The target is inositol monophosphatase from Bartonella washoeensis, possibly just one domain of it.

Target sequence: MIENNKKKQYLHLVFGGELKNLNSNQFRNPDDLDVVGIFADYQSAHEAWQAKAQSSVDNALQRYYIVDLHQFLDPETGDAE

Starting nanobody, numbered sequentially along the chain: QVQLQESGGGLVQAGGSLRLSCAASERTYRILAVGWFRQAPGREREFLAQILSKDGATYYAESVKDRTTISRDNAKNTVYLEMNNLNADDTGIYFCAALVLKGNRPSGFSLYWGQGTQVTVSS

Backbone model:
């Protein structure tokens, strides 16, 4: 639909993982991440994030994130790493 | 880059079933999960189901969980979506998407989309 191509749609990823240590911004094992879900609206993502963050409060290394995904309907954003 | 191709769409009778395939062709990135989404014209894209690459754990949107199954065939590098008891509200374009992690930091996540496959449910 032409009208749908004019509207940017963002998806929200909620995921978590254990950091290597309290001073690290790197995951201990990126193959062992907790991918909670991909949500079409921020409120649903926030509720899922909040539930996971509360359930992991006893492990200071386990962190949960909400990430806005920029790719929607297009294959590549041109990011290089 | 990850390239995804959906297949299996088409015309389906109400009350029938669909089985969609999502084949991935690129292996230079760590694919962490594959998800299925759909979009009716003029509506927001809706999450349906996802399957994790590490242990095959599945998650479903509450609205479809009772009639939907996501599965994986690692030998074919293909993820499937099966949905039963279709109705007119299931009409739309179905997309698969791969969640990829580049590197070892939270900022390295990306979502790669397939081109979509049309599913039309008729009565």
């Amino acid at each position: 639909m032409i009208e749908n191509n004019k509207k940017k749609q963002y998806l929200h990823l909620v995921f978590g993982g254990e950091l290597k240590n309290l001073n690290s911004n790197q995951f201990r094992n990126p193959d062992d991440l907790d991918v909670v879900g991909i949500f079409a609206d921020y409120q649903s993502a926030h509720e899922a994030w909040q539930a996971k963050a509360q359930s992991s409060v006893d492990n200071a290394l386990q962190r949960y994130y909400i990430v806005d995904l920029h790719q929607f309907l297009d294959p590549e954003t041109g990011d290089a790493e | 880059q990850v390239q995804l191709q959906e297949s299996g769409g088409g015309l389906v009778q109400a009350g029938g079933s669909l089985r969609l395939s999502c084949a991935a062709s690129e292996r230079t990135y760590r694919i962490l999960a594959v998800g299925w989404f759909r979009q009716a014209p003029g509506r927001e894209r809706e999450f349906l189901a996802q399957i994790l690459s590490k242990d095959g754990a599945t998650y479903y949107a509450e609205s479809v969980k009772d009639r939907t199954t996501i599965s994986r065939d690692n030998a074919k590098n293909t993820v499937y979506l099966e949905m039963n008891n279709l109705n007119a509200d299931d009409t739309g374009i179905y997309f698969c998407a791969a969640l990829v992690l580049k590197g070892n930091r939270p900022s390295g996540f990306s979502l790669y989309w397939g081109q979509g496959t049309q599913v039309t449910v008729s009565s």

Every structure and outcome here is a computer prediction, and no binding was measured.

## Candidate 1

Q: Does P106I+S110Y, in CDR3, hurt the binder's binding?

A: No, it is predicted to help, so this candidate becomes the incumbent, the design that further edits build on. The starting nanobody has no reliable placement on the target. Now binder I106 nestles against target F15, L19, N25, F27 and Y65 and forms a backbone-to-backbone hydrogen bond with N25, while binder Y110 rests on target E81. Isoleucine offers a greasy side chain and the backbone NH that proline lacks, which may explain the gain, though neither edit is tested alone.

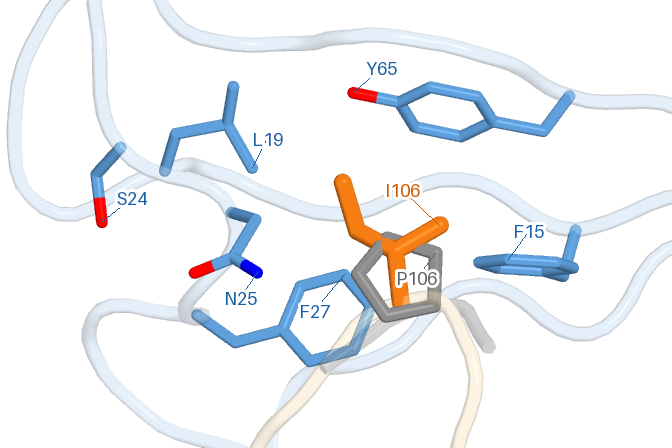
P106I beside target F15, N25, F27 and Y65, with the old side chain gray, the new one orange and target residues blue. Only one of the repeated predictions is pictured each time, with dashes for its possible hydrogen bonds; the description keeps to bonds found in a majority of the models.

## Candidate 2

Q: Does L32F+L52Y strengthen or weaken the grip on the target?

A: It weakens the predicted grip, and the incumbent stays. Binder L32 in CDR1 and L52 in CDR2 both lean on V35, in a target strand. With rings at both positions, the binder has no dependable docking position. Together they may crowd that valine.

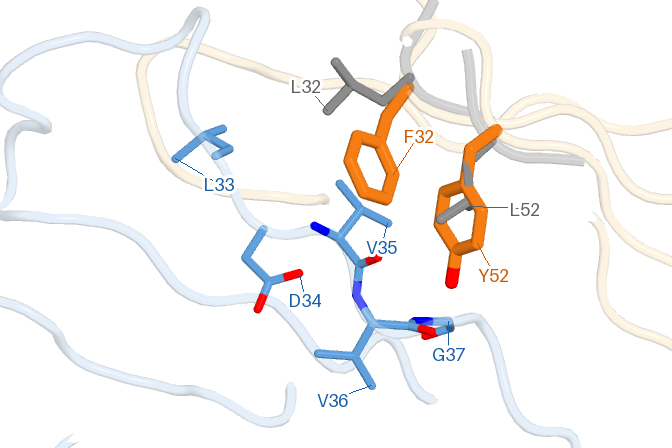
L32F+L52Y laid onto the earlier design's pose, near target L33, D34 and V35.

## Candidate 3

Q: Can L32Y be regarded as beneficial for engaging the target?

A: Yes, the predicted benefit is large, and this is the new incumbent. Binder Y32 keeps leucine's contact with target V35, adds L33 and hydrogen-bonds to the backbone of P30. Tyrosine seems suited to this spot, with a ring for the hydrophobic side chains and a hydroxyl for the exposed loop backbone. Binder R30 and L99 also gain contacts, outweighing, it appears, some lost around target L19 and F27.

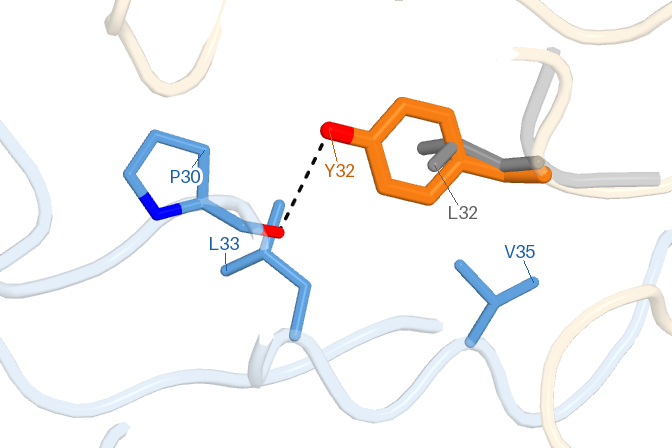
L32Y with target P30, L33 and V35.

## Candidate 4

Q: With Y32I+K102S+Y110R+L111M, does the binder become less sticky?

A: Yes, far less in the prediction, so the edits are dropped. Binder I32 retains only target V35, giving up L33 and the hydrogen bond to P30. In CDR3, S102 loses lysine's contact with target E81, R110 trades target L73 for a brush with G78, and M111 moves from target L69 to F72. The whole binder settles differently. Losing Y32 probably contributes, but the blame cannot be divided.

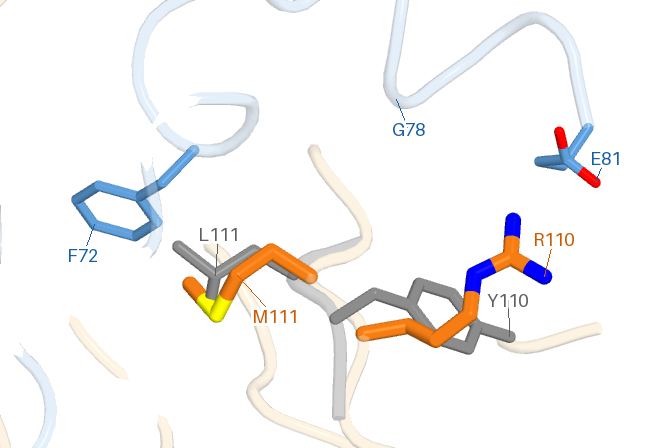
Y110R and L111M near target F72, G78 and E81, with the old binder laid onto the new pose.

## Candidate 5

Q: Would the binder bind better or worse after K54R+S107G+G108A+F109W?

A: Better, by prediction, and all four edits enter the incumbent. In CDR2, binder R54 hydrogen-bonds to the backbone of target D32 and L33, where lysine reached only D32. In CDR3, W109 covers the same target residues as phenylalanine: L13, F15, L33 and V35. Binder positions 107 and 108 make no lasting contact before or after. Arginine's extra donors or tryptophan's broader ring could be responsible, as could a change in loop shape.

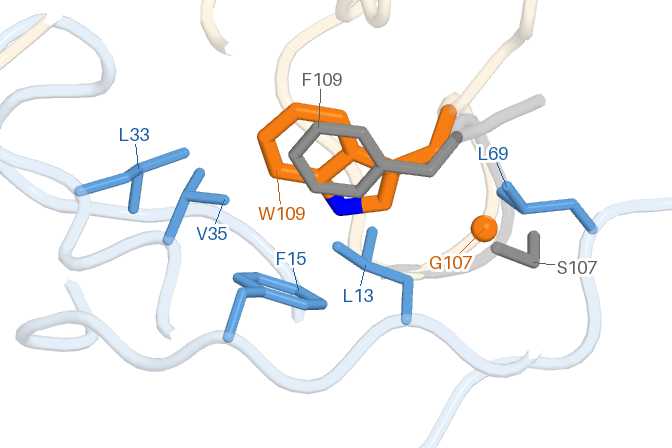
F109W and S107G, with target L13, F15, L33 and V35.

## Candidate 6

Q: Does R54Y+I106F+W109D+Y110S hurt binding?

A: Yes, predicted binding suffers greatly, and the incumbent stands. The binder cannot be placed with confidence. The edits remove its arginine from the target's loop backbone, enlarge residue 106 beside target F15, F27 and Y65, and take the tyrosine away from target Q71. Putting aspartate where binder W109 covered a hydrophobic patch looks especially costly, since burying a charge is unfavorable.

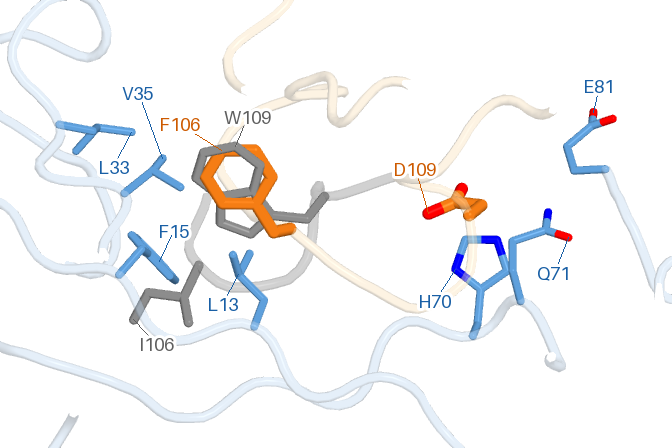
I106F and W109D laid onto the earlier design's pose, with target L13, F15, L33 and V35.

## Candidate 7

Q: Is the grip stronger or weaker with Y32Q?

A: The predicted grip is weaker, so Y32 stays. Glutamine only grazes target V35, losing L33 and the hydrogen bond to P30. Binder N104 also leaves target F27, and a new salt bridge from binder R54 to target D32 does not compensate. Hydrogen-bonding ability alone seems insufficient without tyrosine's reach and flat surface.

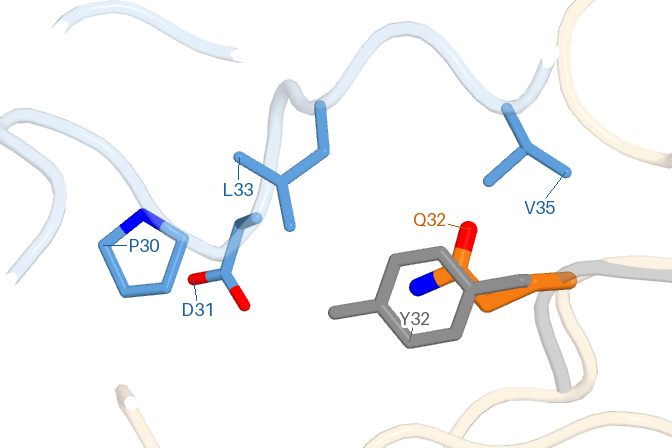
Y32Q with target P30, D31, L33 and V35.

## Candidate 8

Q: Can W109I be considered beneficial?

A: No, it is predicted to be highly detrimental and is discarded. Isoleucine still meets target L13 and F15 but no longer reaches L33 or V35, and binder L99 loses target I38 and L69. Binder framework residues E44 and F47 pick up contacts around target K8, Q9 and L11, without rescuing the design. The patch apparently needs breadth as well as hydrophobicity.

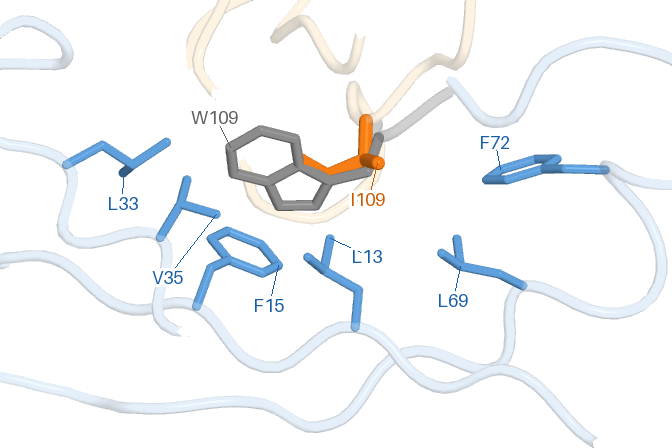
W109I with target L13, F15, L33 and V35.

## Candidate 9

Q: Does L52R+L99V+N104Y+L111V leave the binder less sticky?

A: Yes, predicted stickiness drops sharply, and nothing is kept. No credible binding arrangement emerges. The edits put a charge beside target V35, shorten binder L99 where it meets target L13, I38 and L69, and replace binder N104, which hydrogen-bonds to target F27's backbone. Any of these could matter, while binder L111 had only glancing contacts to lose.

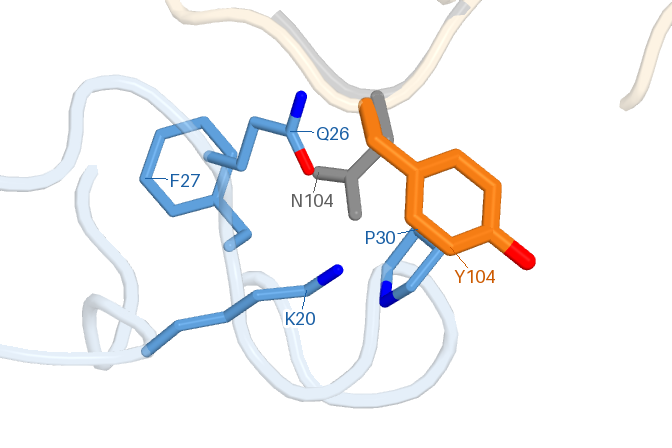
N104Y with target K20, Q26, F27 and P30.

## Candidate 10

Q: Would binding be better or worse after Y32R+L52Y?

A: Much worse, in the model, and the incumbent holds. The binder's position becomes uncertain. Arginine replaces the ring lying against target L33 and V35, and tyrosine adds bulk beside V35. L52Y also appears in candidate 2, which makes it a suspect, though it is never tested alone.

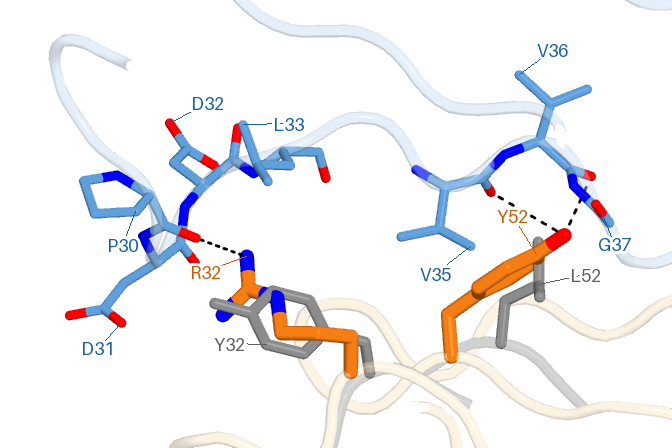
Y32R+L52Y with target P30, L33, V35 and G37.

## Candidate 11

Q: Does W109Y hurt binding?

A: Yes, it is predicted to hurt badly, so W109 remains. Tyrosine keeps target L13 but swaps F15, L33 and V35 for V67 and L69. Binder I106 loses target F15 too, despite new backbone hydrogen bonds between CDR3 and target N25 and F27. Phenylalanine covered the same patch as tryptophan, so ring size cannot be the whole explanation. Tyrosine's hydroxyl may be unwelcome there.

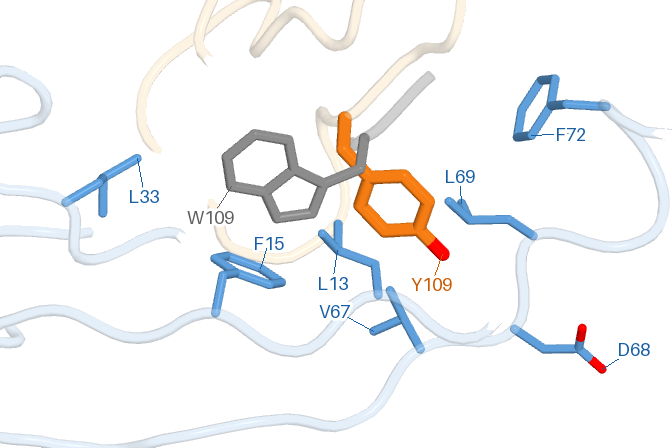
W109Y with target L13, F15, L33, V67 and L69.

## Candidate 12

Q: Does Q50L, in CDR2, tighten or loosen the grip?

A: It loosens the predicted grip considerably and is set aside. Binder Q50 lies against target G37 and I38 and hydrogen-bonds to the I38 backbone. Leucine keeps only the contact with I38, while binder L99 loses I38 and binder W109 loses target V35. Glutamine's amide probably helps align the binder along this strand, which a hydrocarbon side chain cannot do in the same way.

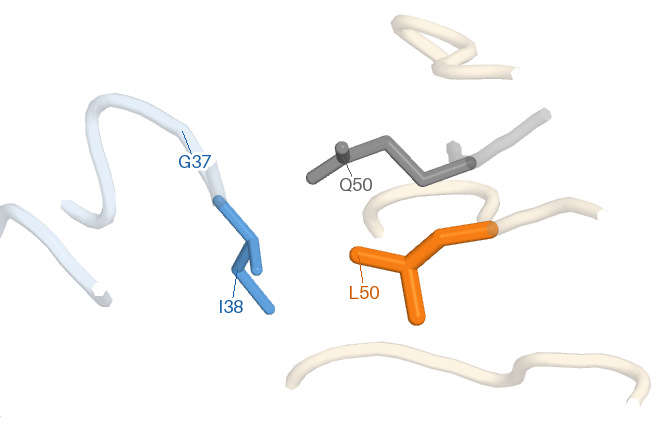
Q50L with target G37 and I38.

## Candidate 13

Q: Is S53N+W109D beneficial for target engagement?

A: No, the prediction is strongly detrimental, and the incumbent is unchanged. The binder finds no convincing seat. Its S53, in CDR2, has no persistent target contact, whereas its W109 spans target L13, F15, L33 and V35. A small, charged aspartate on that patch is the likelier cause, in line with candidate 6.

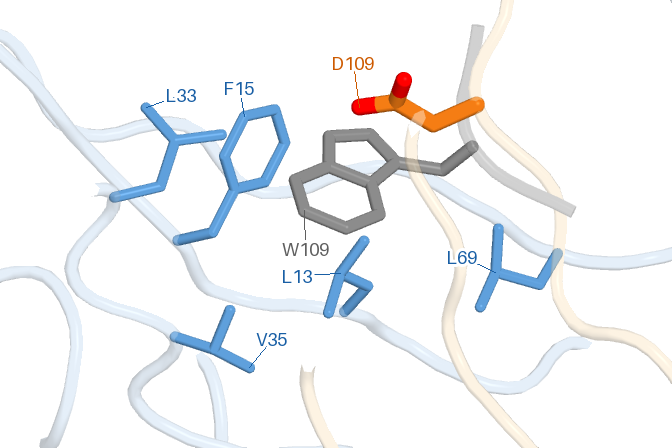
W109D with target L13, F15, L33 and V35.

## Candidate 14

Q: With L101N+N104P, in CDR3, is the binder less sticky?

A: Yes, it is predicted to be much less sticky, and both edits are dropped. Binder residue 101 only skims the target either way. Binder P104 keeps target P30 but loses Q26, F27 and the hydrogen bond to F27's backbone. The salt bridge from binder R30 to target D31 also goes. Proline cannot donate a hydrogen bond and constrains the loop, which may explain much of the decline.

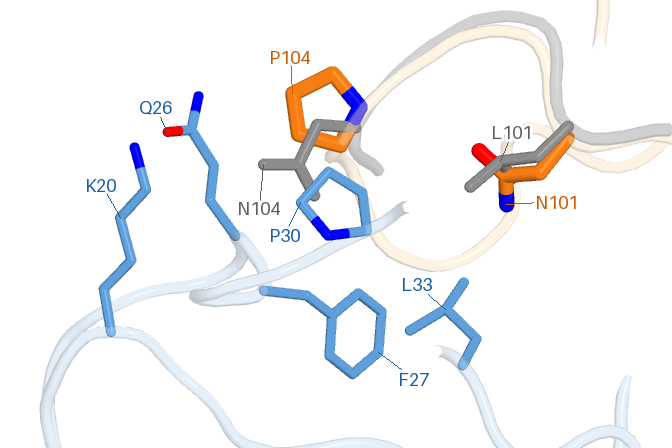
L101N+N104P with target Q26, F27, P30 and L33.

## Candidate 15

Q: Would the binder do better or worse with L99M, in CDR3?

A: Far worse, as modelled, so L99 stays. Methionine still touches target L13 and I38 but loses L69, and binder R54 loses its hydrogen bond to target D32's backbone. Leucine's branched shape may fit better, although these modest contact changes do not fully explain so large a drop.

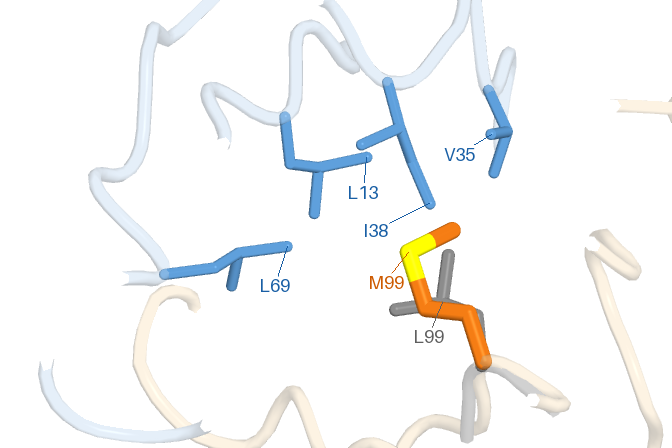
L99M with target L13, V35, I38 and L69.

## Candidate 16

Q: Does Y32L+L52P+L101M+I106V hurt binding?

A: Yes, severely in the prediction, and the incumbent remains. Binder L32 holds only target L33, and binder V106 loses target F15 while gaining a backbone hydrogen bond with N25. Binder P52 still meets target V35, and binder M101 reaches target F27. The binder repositions, and its Q50 loses the hydrogen bond to target I38. Several anchors seem to loosen together.

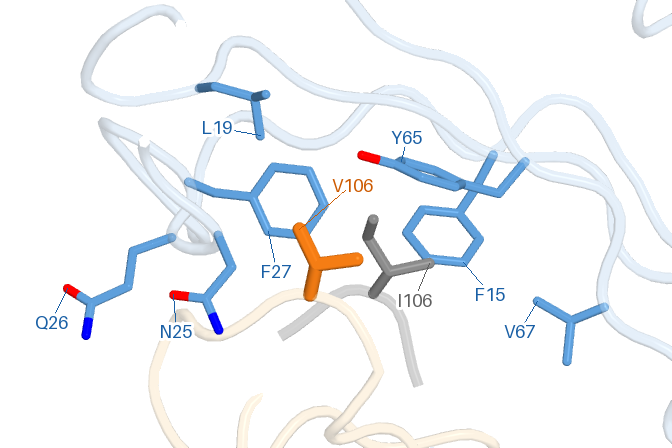
I106V with target F15, N25, F27 and Y65.

## Candidate 17

Q: Does Y32T+R54K+N104Y+W109Y weaken or strengthen the grip?

A: It greatly weakens the predicted grip and is not carried forward. No trustworthy complex forms. The edits replace the binder residues bonded to the backbone of target P30, D32, L33 and F27, and they include W109Y, unfavorable alone. Lysine at binder position 54 worked in earlier incumbents, so it is unlikely to be the main cause.

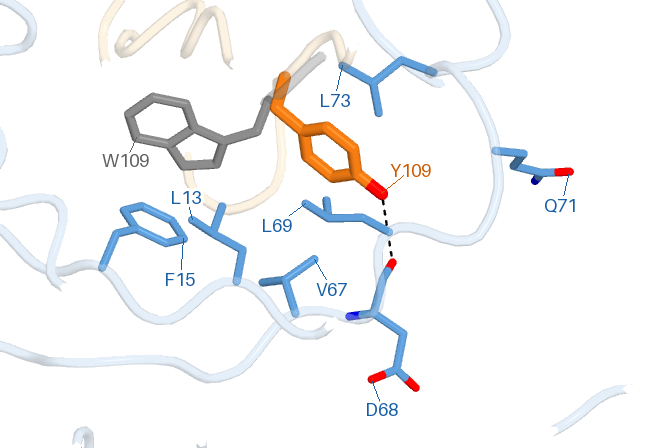
W109Y with target L13, F15, V67 and L69.

## Candidate 18

Q: Can L99I+L101W+N104G+Y110S be regarded as beneficial?

A: No, it is expected to be very detrimental, and the incumbent is retained. Binder W101 gains a fuller hold on target F27, P30 and L33, but binder G104 lets go of that loop. Binder I99 misses target L69, as methionine did, and binder S110 exchanges target Q71 for a faint touch on E81. The added bulk apparently cannot repay these losses.

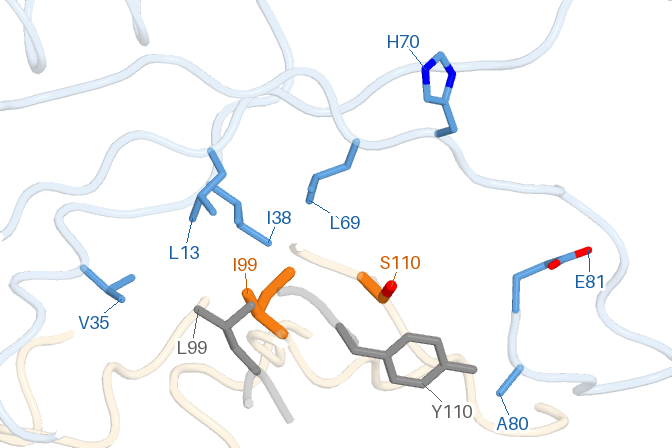
L99I and Y110S with target L13, I38, L69 and E81.

## Candidate 19

Q: With L99I+L101R+I106T+Y110E, does the binder become less sticky?

A: Yes, far less by prediction, so the edits are not kept. The binder has no well-defined placement. Threonine brings a hydroxyl to target F15, F27 and Y65, residue 99 changes shape, and CDR3 acquires two charged side chains. A less hydrophobic CDR3 plausibly suits this surface poorly, but no single edit can be blamed.

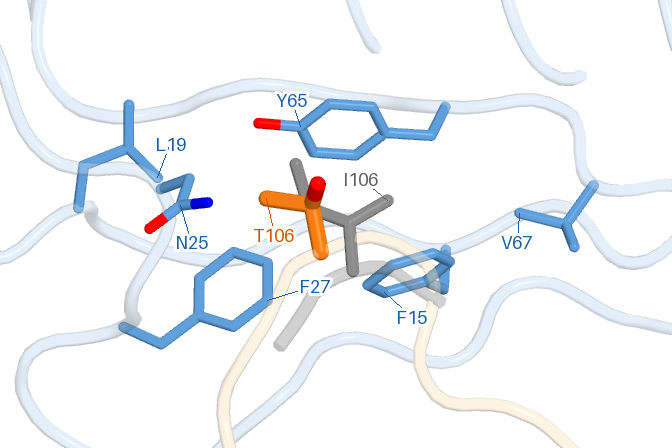
I106T with target F15, N25, F27 and Y65.

## The resulting design

The best design overall is candidate 5, predicted to bind far better than the start and with a confidently modelled interface. It carries L32Y+K54R+P106I+S107G+G108A+F109W+S110Y.

Final sequence: QVQLQESGGGLVQAGGSLRLSCAASERTYRIYAVGWFRQAPGREREFLAQILSRDGATYYAESVKDRTTISRDNAKNTVYLEMNNLNADDTGIYFCAALVLKGNRIGAWYLYWGQGTQVTVSS

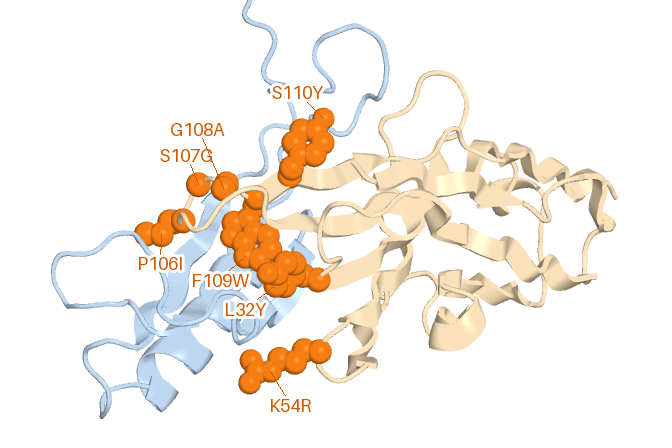
The final complex, with the target pale blue, the binder pale orange and side chains that differ from the start as orange spheres.

## What the target wants

The predictions favor well-fitted hydrophobic side chains over the target's strands. Binder position 109 suits a broad ring without a hydroxyl, such as tryptophan, across target L13, F15, L33 and V35. Binder L99 fits target L13, I38 and L69, binder I106 meets target F15, F27 and Y65, and binder L52 covers target V35. Binder framework residues F37 and W113 add contact with target L11.

Around these, the predictions favor side chains that can hydrogen-bond to target backbone: binder Y32 to P30, Q50 to I38, R54 to D32 and L33, and N104 to F27. Binder R30 adds a salt bridge with target D31. Single edits support Y32, Q50, L99 and W109 most directly, while evidence for the others comes from combined edits or contacts alone.

The predictions argue against charge on the hydrophobic patch, shrinking binder residue 109, and trading backbone hydrogen bonds for extra greasiness. Even conservative swaps such as L99M and W109Y fare poorly, and contacts gained at the edges do not appear to replace those lost at the center.